# Side-chain substitutions in a nanobody modelled against ribonuclease VapC

The site considered here on ribonuclease VapC, from Betaproteobacteria, poses a problem of mixed chemistry. Acidic and basic side chains lie among small hydrophobic patches and glycine-containing loops, so a binder must cover nonpolar surface without stranding polar groups. All structures and outcomes below are computational predictions, untested by experiment.

Target sequence: MGTSGKRPPSPRTRKTTAVARLWGGLRDGDLVVVDAAPLIYLLDDHPEFAPAFVGLFDLQADGKVQIAISTIAMAEVLAGPFKHGKDVLAKRYEKELANFEVVPVSQEIAVTAARLRASTGLRLPDAIQAATTLEVGAVALVTHDRDFSRLAGLRVILGEPGQHEARN

Starting nanobody (VHH): EVQLVESGGGVVQPGGSLRLSCVASRITIRRRAMAWYRQTPGNQRDWLATITGIGVAKYADSVKGRFTVSRDNAKNTVYLQMNSLRPEDTALYYCRDVRDDYWGQGTLVTVSS

Computed backbone of the complex, before any changes:
Amino acid sequence: MGTSGKRPPSPRTRKTTAVARLWGGLRDGDLVVVDAAPLIYLLDDHPEFAPAFVGLFDLQADGKVQIAISTIAMAEVLAGPFKHGKDVLAKRYEKELANFEVVPVSQEIAVTAARLRASTGLRLPDAIQAATTLEVGAVALVTHDRDFSRLAGLRVILGEPGQHEARN
Amino acid sequence: EVQLVESGGGVVQPGGSLRLSCVASRITIRRRAMAWYRQTPGNQRDWLATITGIGVAKYADSVKGRFTVSRDNAKNTVYLQMNSLRPEDTALYYCRDVRDDYWGQGTLVTVSS
């Protein structure tokens, strides 16, 4: 962890162990799990909400951070295009989602989700998202749903609002 | 105190191979994403590879195809196999626990002819 990502000038000797802070307070090399809503906003180019999350996806495209998504999130993203008979759009979205690490709901994730649901009352899809985040060892879950923020031991990033993002 | 201890660095000729190890103590690496970085004098640490808690690996373009990250949870150890080494791979190599931001002190790799 660094308090700063300073480079010493040449020719002076410098020491830095810091990795720069990026969108959402993330660092180069971090891993996050992303919920369905930010994915939908990105893919649909949602005029109001996509701007809060686009910085993350730019970092992923630049190879600075890694994004994992649950197969549950994939199902939620694709349901809209399929419901409206837009198979070509659904196939395009599926291809774009495959650029992320797609995580199946394993037995271990299912068991962790069951524990989270029992202790917190989260709906099962939300519990699976939280469990996926924990099981892959991600630094945070990126979501637009404030209900995740009440989970102890799970860092949640709600996007970068206009002026400042609350850190917690 | 949590410690990550890297080892396996050394001097090697171009085209050679090294295998780095990172042994964790006072934490289990199970369910943790673990990553490798390197640093040259005067530069920030560069991310090289991450292996997720479920064993999936991703690589920076600069090392893809030459470096392989792996994990052995029973030994609480993460590895970096480095093949086809080049002089520009000369650096101090660090292991990191991504979730809690623990770092090792590094192991030096020197590639020289």

Each chain is numbered sequentially, without an antibody numbering scheme. Every trial alters the incumbent, the best nanobody so far, and is compared with it.

## 1. p.Asp101Thr

Nanobody Asp101, in CDR3, forms a salt bridge with target Arg27. Threonine here is predicted to diminish binding greatly, and the starting design remains the incumbent. The variant cannot be placed reliably on the target, so its contacts are unknown. Loss of the charge that pairs with Arg27 is a plausible cause.

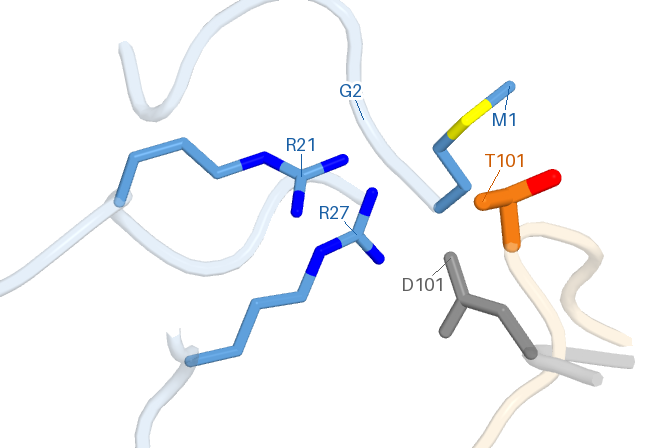
The p.Asp101Thr variant laid onto the earlier design's pose near target Arg21 and Arg27, with the old side chain gray, the new one orange and target residues blue. Throughout, dashed lines are the polar contacts of just the one model drawn; the text goes by what most predictions agree on, which may be fewer bonds.

## 2. p.Ala33His

Ala33 of CDR1 rests against target Gly137. A large drop in binding is predicted with histidine, and the substitution is discarded. Again no dependable arrangement of the complex emerges. A methyl group can sit close against a glycine-containing loop, where an imidazole ring probably lacks room.

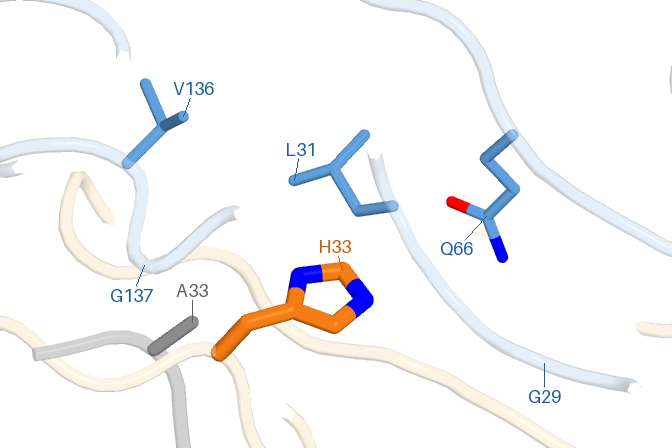
Close-up of p.Ala33His with target Leu31, Val136 and Gly137.

## 3. p.Lys58His

In CDR2, Lys58 lies against target Gln66. Histidine is predicted to boost binding greatly, and this variant becomes the incumbent.

His58 keeps that packing and adds hydrogen bonds to target Gln66 and Glu101. The nanobody resettles, and its Thr52 also hydrogen-bonds to Glu101. The compact ring may present its polar atoms more precisely than a flexible lysine can, helping CDR2 to organize around the glutamate.

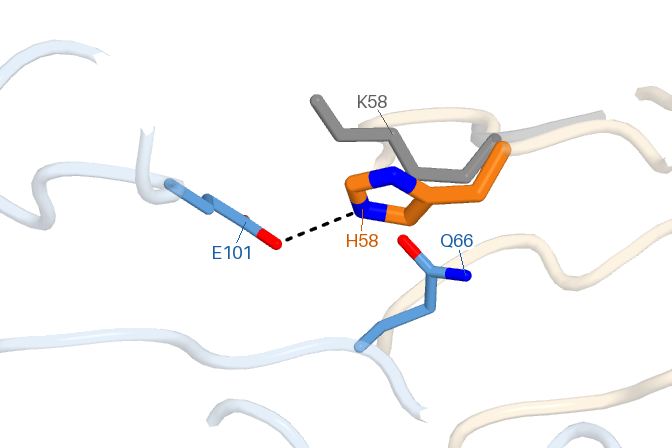
Close-up of p.Lys58His with target Gln66 and Glu101.

## 4. p.Arg30Lys

Arg30 of CDR1, salt-bridged to target Glu108 in the starting design, only grazes it in the incumbent. Lysine leaves predicted binding essentially unchanged and is not retained. Although Lys30 does form the salt bridge, this seemingly peripheral pair may gain little over contact with water.

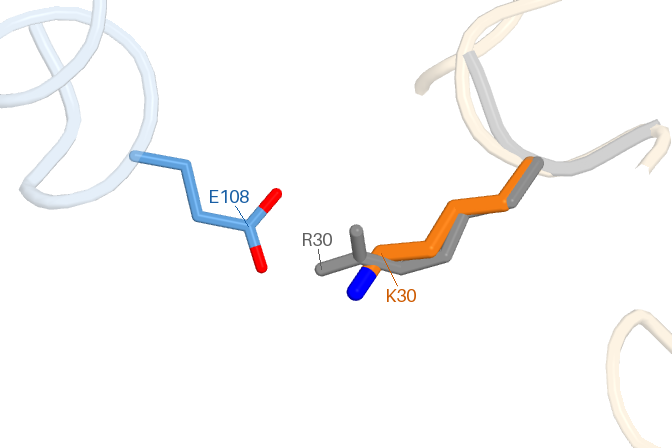
Close-up of p.Arg30Lys with target Glu108.

## 5. p.Arg32Ser

Arg32, also in CDR1, brushes target Val136 and Gly137. With serine, binding is predicted to stay about level, so the incumbent stands. Ser32 makes only glancing contact with Gly137, while nanobody Arg99 gains packing against Gly137 and a hydrogen bond to the backbone of target Leu134. Either Arg32 contributes little or these new contacts offset its loss.

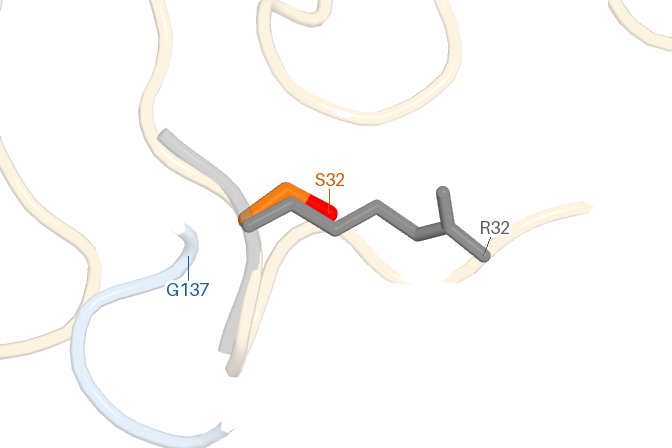
Close-up of p.Arg32Ser with target Gly137.

## 6. p.Arg31Ile

Arg31 of CDR1 lies along target Glu135 and forms a salt bridge with it. Isoleucine is predicted to diminish binding sharply and is rejected.

Ile31 merely skims the target from Leu134 to Gly137, and new contact between nanobody Trp47 and target Gln66 does not compensate. Arginine supplies both a long packing surface and a positive tip, and the shorter, neutral isoleucine apparently replaces neither.

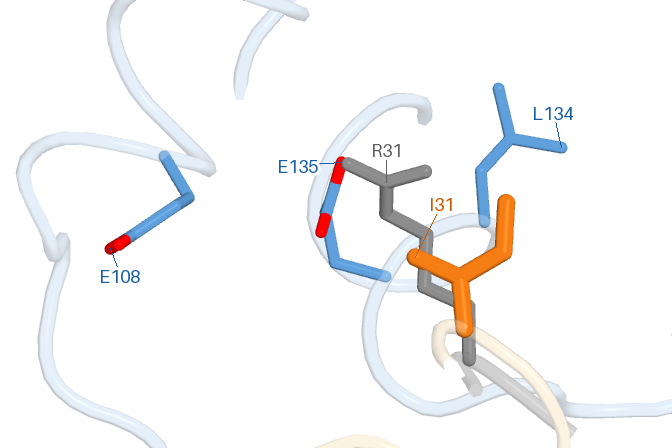
Close-up of p.Arg31Ile with target Glu108, Leu134 and Glu135.

## 7. p.Thr52Ser

Thr52 in CDR2 contacts target Leu31 and hydrogen-bonds to target Glu101. Removing its methyl group is predicted to boost binding, and Ser52 joins His58 in the incumbent.

Serine keeps the hydrogen bond but gives up the Leu31 contact. As the nanobody repositions, its Val98 comes to rest on target Asp30 and its Ala33 no longer packs against target Gly137. The hydroxyl seems to be the useful group, and the smaller residue may permit a better overall fit.

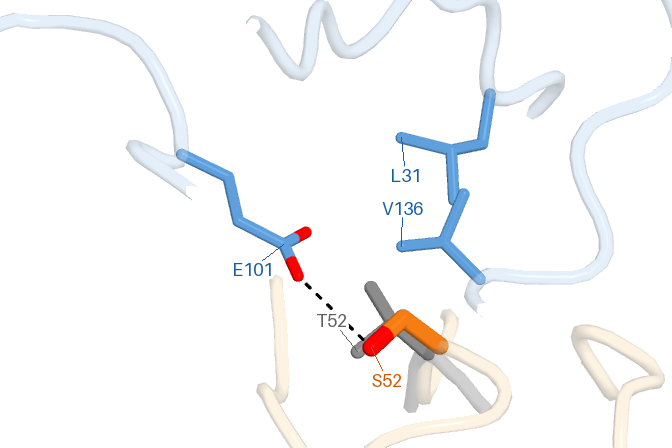
Close-up of p.Thr52Ser with target Leu31, Glu101 and Val136.

## 8. p.Ala33Ser and p.Arg96Tyr

Nanobody Ala33 now shares a backbone-to-backbone hydrogen bond with target Gly137. Arg96, in CDR3, forms a salt bridge with target Asp30 while lying near the like-charged target Arg27. Together the substitutions are predicted to diminish binding severely, and neither is kept.

The modelled complex is too uncertain to yield contacts. Tyrosine removes the charge facing Asp30, and serine adds a hydroxyl in a possibly tight space, but their effects cannot be separated.

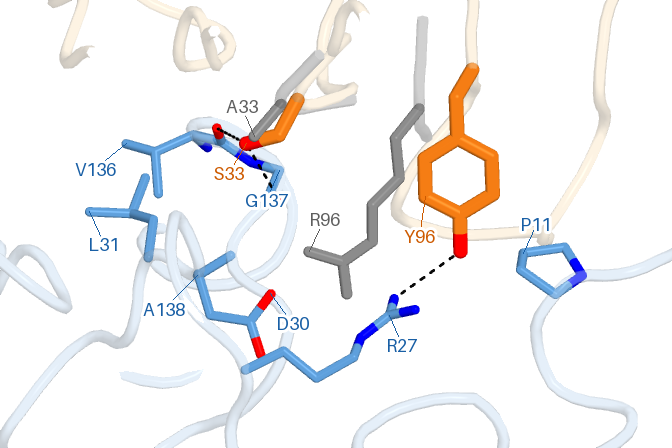
Close-up of p.Ala33Ser and p.Arg96Tyr with target Arg27, Asp30 and Gly137.

## 9. p.Ala57Thr

Ala57 of CDR2 has no persistent contact with the target. Threonine is predicted to diminish binding, so alanine stays. Thr57 likewise forms no lasting contact, although the nanobody moves. The contacts do not explain the loss; an indirect effect of β-branching on CDR2 is one possibility.

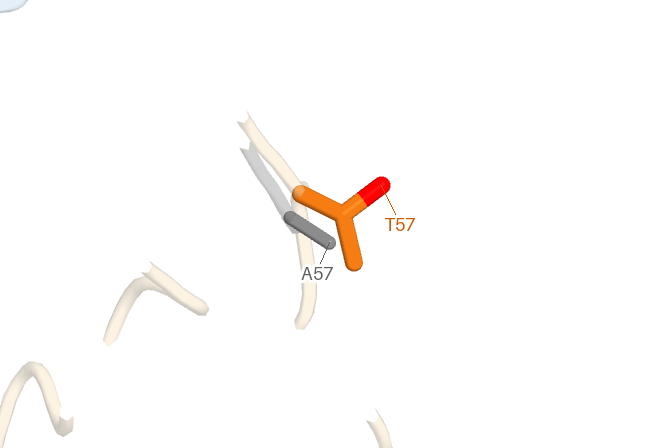
Close-up of p.Ala57Thr, with no target residue near enough to be drawn.

## 10. p.Thr28Ser and p.Ile54Leu

Thr28 in CDR1 does not consistently reach the target, whereas Ile54 in CDR2 covers target Val103 and Val136. The pair is predicted to boost binding, and both substitutions pass into the incumbent.

Ser28 remains free of stable target contact. Leu54 keeps both valines covered and extends to target Glu135, while nanobody His58 loses its hydrogen bond to target Gln66 as the complex adjusts. Leucine branches farther from the backbone and may fit this hydrophobic patch better, but neither substitution is tested alone.

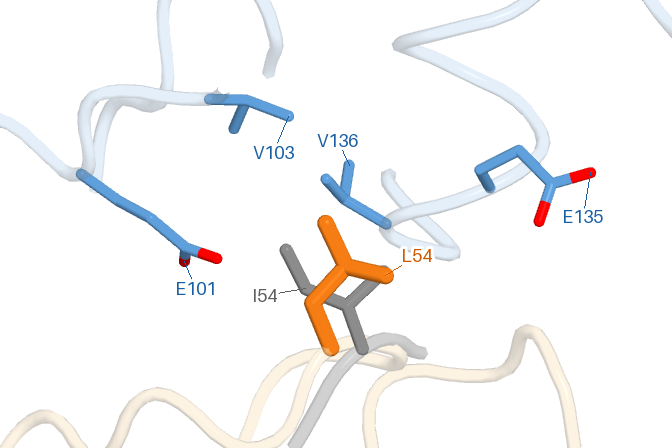
Close-up of p.Ile54Leu with target Val103, Glu135 and Val136.

## 11. p.Arg32Gln and p.Thr50Gln

Nanobody Arg32 lightly touches target Val136 and Gly137, and Thr50 in CDR2 hydrogen-bonds to the backbone of target Gly29. Introducing both glutamines is predicted to diminish binding greatly, and the incumbent is retained.

Gln32 stays marginal, while Gln50 loses the hydrogen bond and only skims target Gly29, Asp30, Leu31 and Gln66. The nanobody moves, separating its Leu54 from Glu135 and breaking the Ala33 backbone bond to Gly137. Its Arg30 and Arg31 gain salt bridges to target Glu108, and its Arg99 a hydrogen bond to the Leu134 backbone, without rescuing the variant. Since position 32 tolerates serine, excess length at position 50 is the likelier cause, though it is not isolated.

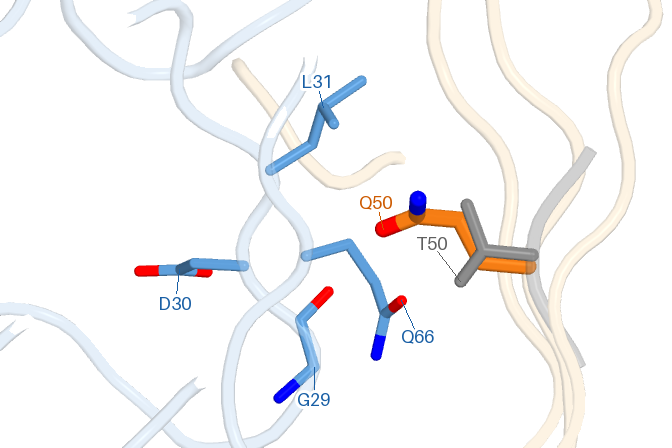
Close-up of p.Thr50Gln with target Gly29, Asp30, Leu31 and Gln66.

## 12. p.Arg96Ser

Nanobody Arg96 pairs with target Asp30 close to the positive charge of target Arg27. Serine is predicted to diminish binding markedly and is not adopted.

Ser96 hydrogen-bonds to Arg27, and in the rearranged complex nanobody His58 regains its bond to target Gln66. The Asp30 salt bridge appears to be worth more than these gains and the relief of repulsion combined. Its loss could also account for the result with tyrosine in trial 8.

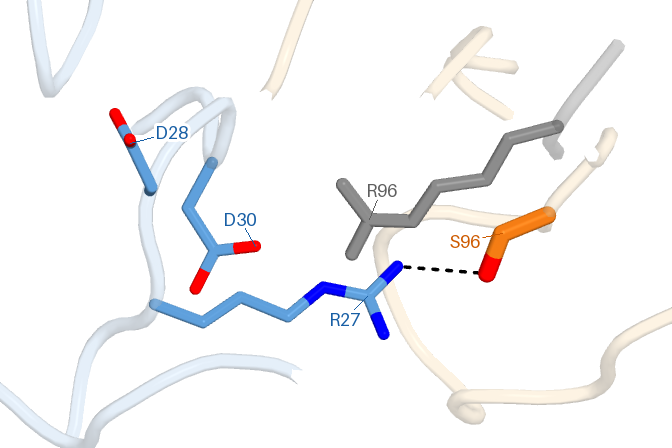
Close-up of p.Arg96Ser with target Arg27, Asp28 and Asp30.

## 13. p.Val56Asn

Val56 of CDR2 sits against target Glu101. Predicted binding diminishes with asparagine, so valine is kept.

Asn56 preserves the contact and adds a hydrogen bond to Glu101, and a change in orientation restores the bond from nanobody His58 to target Gln66. The contacts alone do not explain the decline. The glutamate already has polar partners in the incumbent, so another may not repay the cost of shedding water.

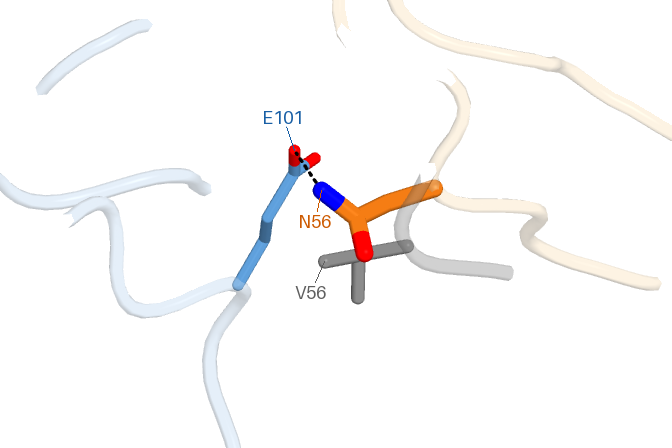
Close-up of p.Val56Asn with target Glu101.

## 14. p.Leu54Arg and p.Val56Ile

Nanobody Leu54 contacts target Val103, Glu135 and Val136, and Val56 contacts target Glu101. The double substitution is predicted to make no appreciable difference to binding and is not carried forward.

Arg54 still covers both valines, trading the Glu135 contact for a salt bridge with Glu101, against which Ile56 also rests. In the adjusted complex, framework Trp103 meets target Thr17 while framework Trp47 leaves target Gln66. Arginine's aliphatic stem may stand in for leucine, although opposing effects of the two substitutions could also cancel.

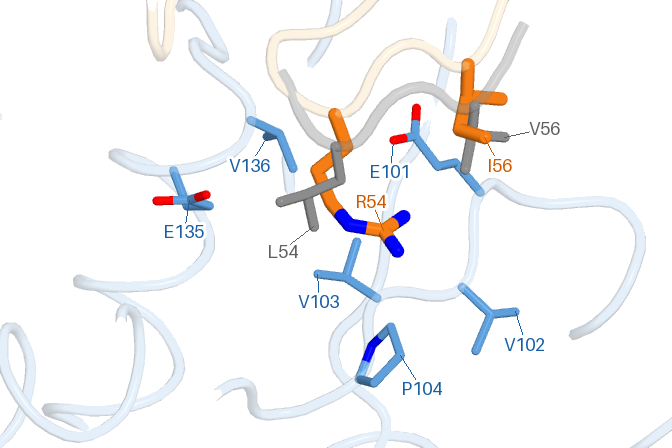
Close-up of p.Leu54Arg and p.Val56Ile with target Glu101, Val103, Glu135 and Val136.

## 15. p.Asp101Leu

Nanobody Asp101 still holds its salt bridge with target Arg27. Leucine is predicted to diminish binding, and the incumbent is unchanged.

Leu101 makes only slight contact with Arg27, and nanobody Val98 parts from target Asp30 as the complex rearranges. Nanobody Arg30 and Arg31 gain salt bridges to target Glu108, and His58 bonds again to target Gln66, but these do not make up the deficit. With both a polar and a nonpolar neutral replacement faring worse than aspartate, the negative charge is probably what matters.

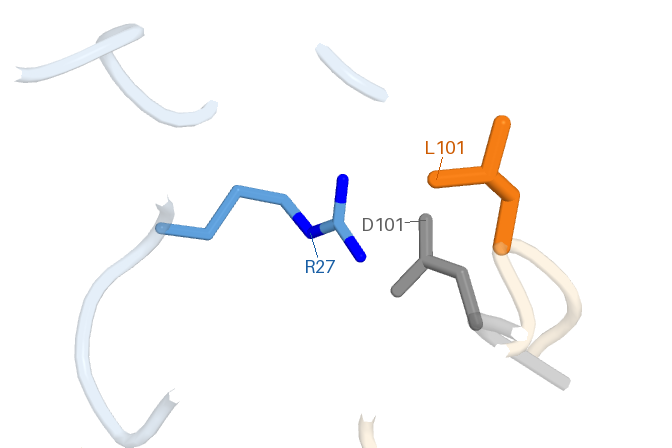
Close-up of p.Asp101Leu with target Arg27, with the old nanobody laid onto the new pose.

## The resulting design and what the site favors

The best design is that of trial 10, carrying p.Thr28Ser, p.Thr52Ser, p.Ile54Leu and p.Lys58His. Its interface is modelled with confidence, and it is predicted to bind much more strongly than the starting nanobody.

Final sequence: EVQLVESGGGVVQPGGSLRLSCVASRISIRRRAMAWYRQTPGNQRDWLATISGLGVAHYADSVKGRFTVSRDNAKNTVYLQMNSLRPEDTALYYCRDVRDDYWGQGTLVTVSS

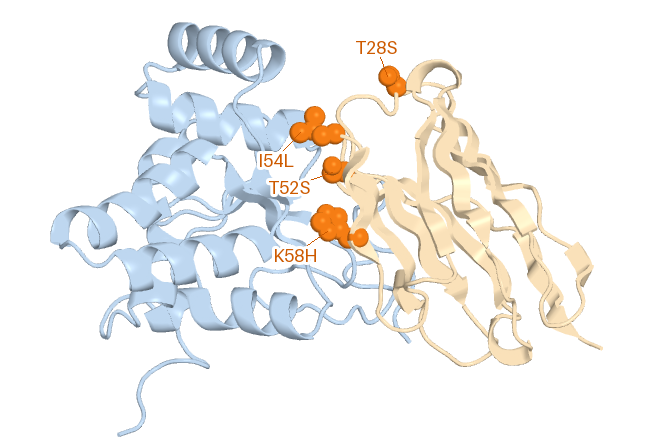
The whole final complex, with the target pale blue, the nanobody pale orange and side chains that differ from the start shown as orange spheres.

The predictions favor complementary charges at three nanobody positions: Arg31 for target Glu135, Arg96 for target Asp30 and Asp101 for target Arg27. Extra salt bridges to target Glu108 bring no evident benefit.

In CDR2, they favor compact hydrogen-bonding residues, Ser52 and His58, facing target Glu101, with nonpolar Val56 alongside. Position 54 suits an aliphatic surface over target Val103 and Val136. Close approach to the target backbone also seems important: nanobody Ala33 bonds to Gly137, Gly53 to Val136 and Thr50 to Gly29. Framework Tyr37 and Trp47 engage the target loop around Asp28, but are not varied here.

The predictions argue against neutralizing any of the three charged anchors, and against histidine at position 33, asparagine at 56, threonine at 57 and, less certainly, glutamine at 50. An added hydrogen bond or salt bridge is not by itself a sign of better predicted binding at this site.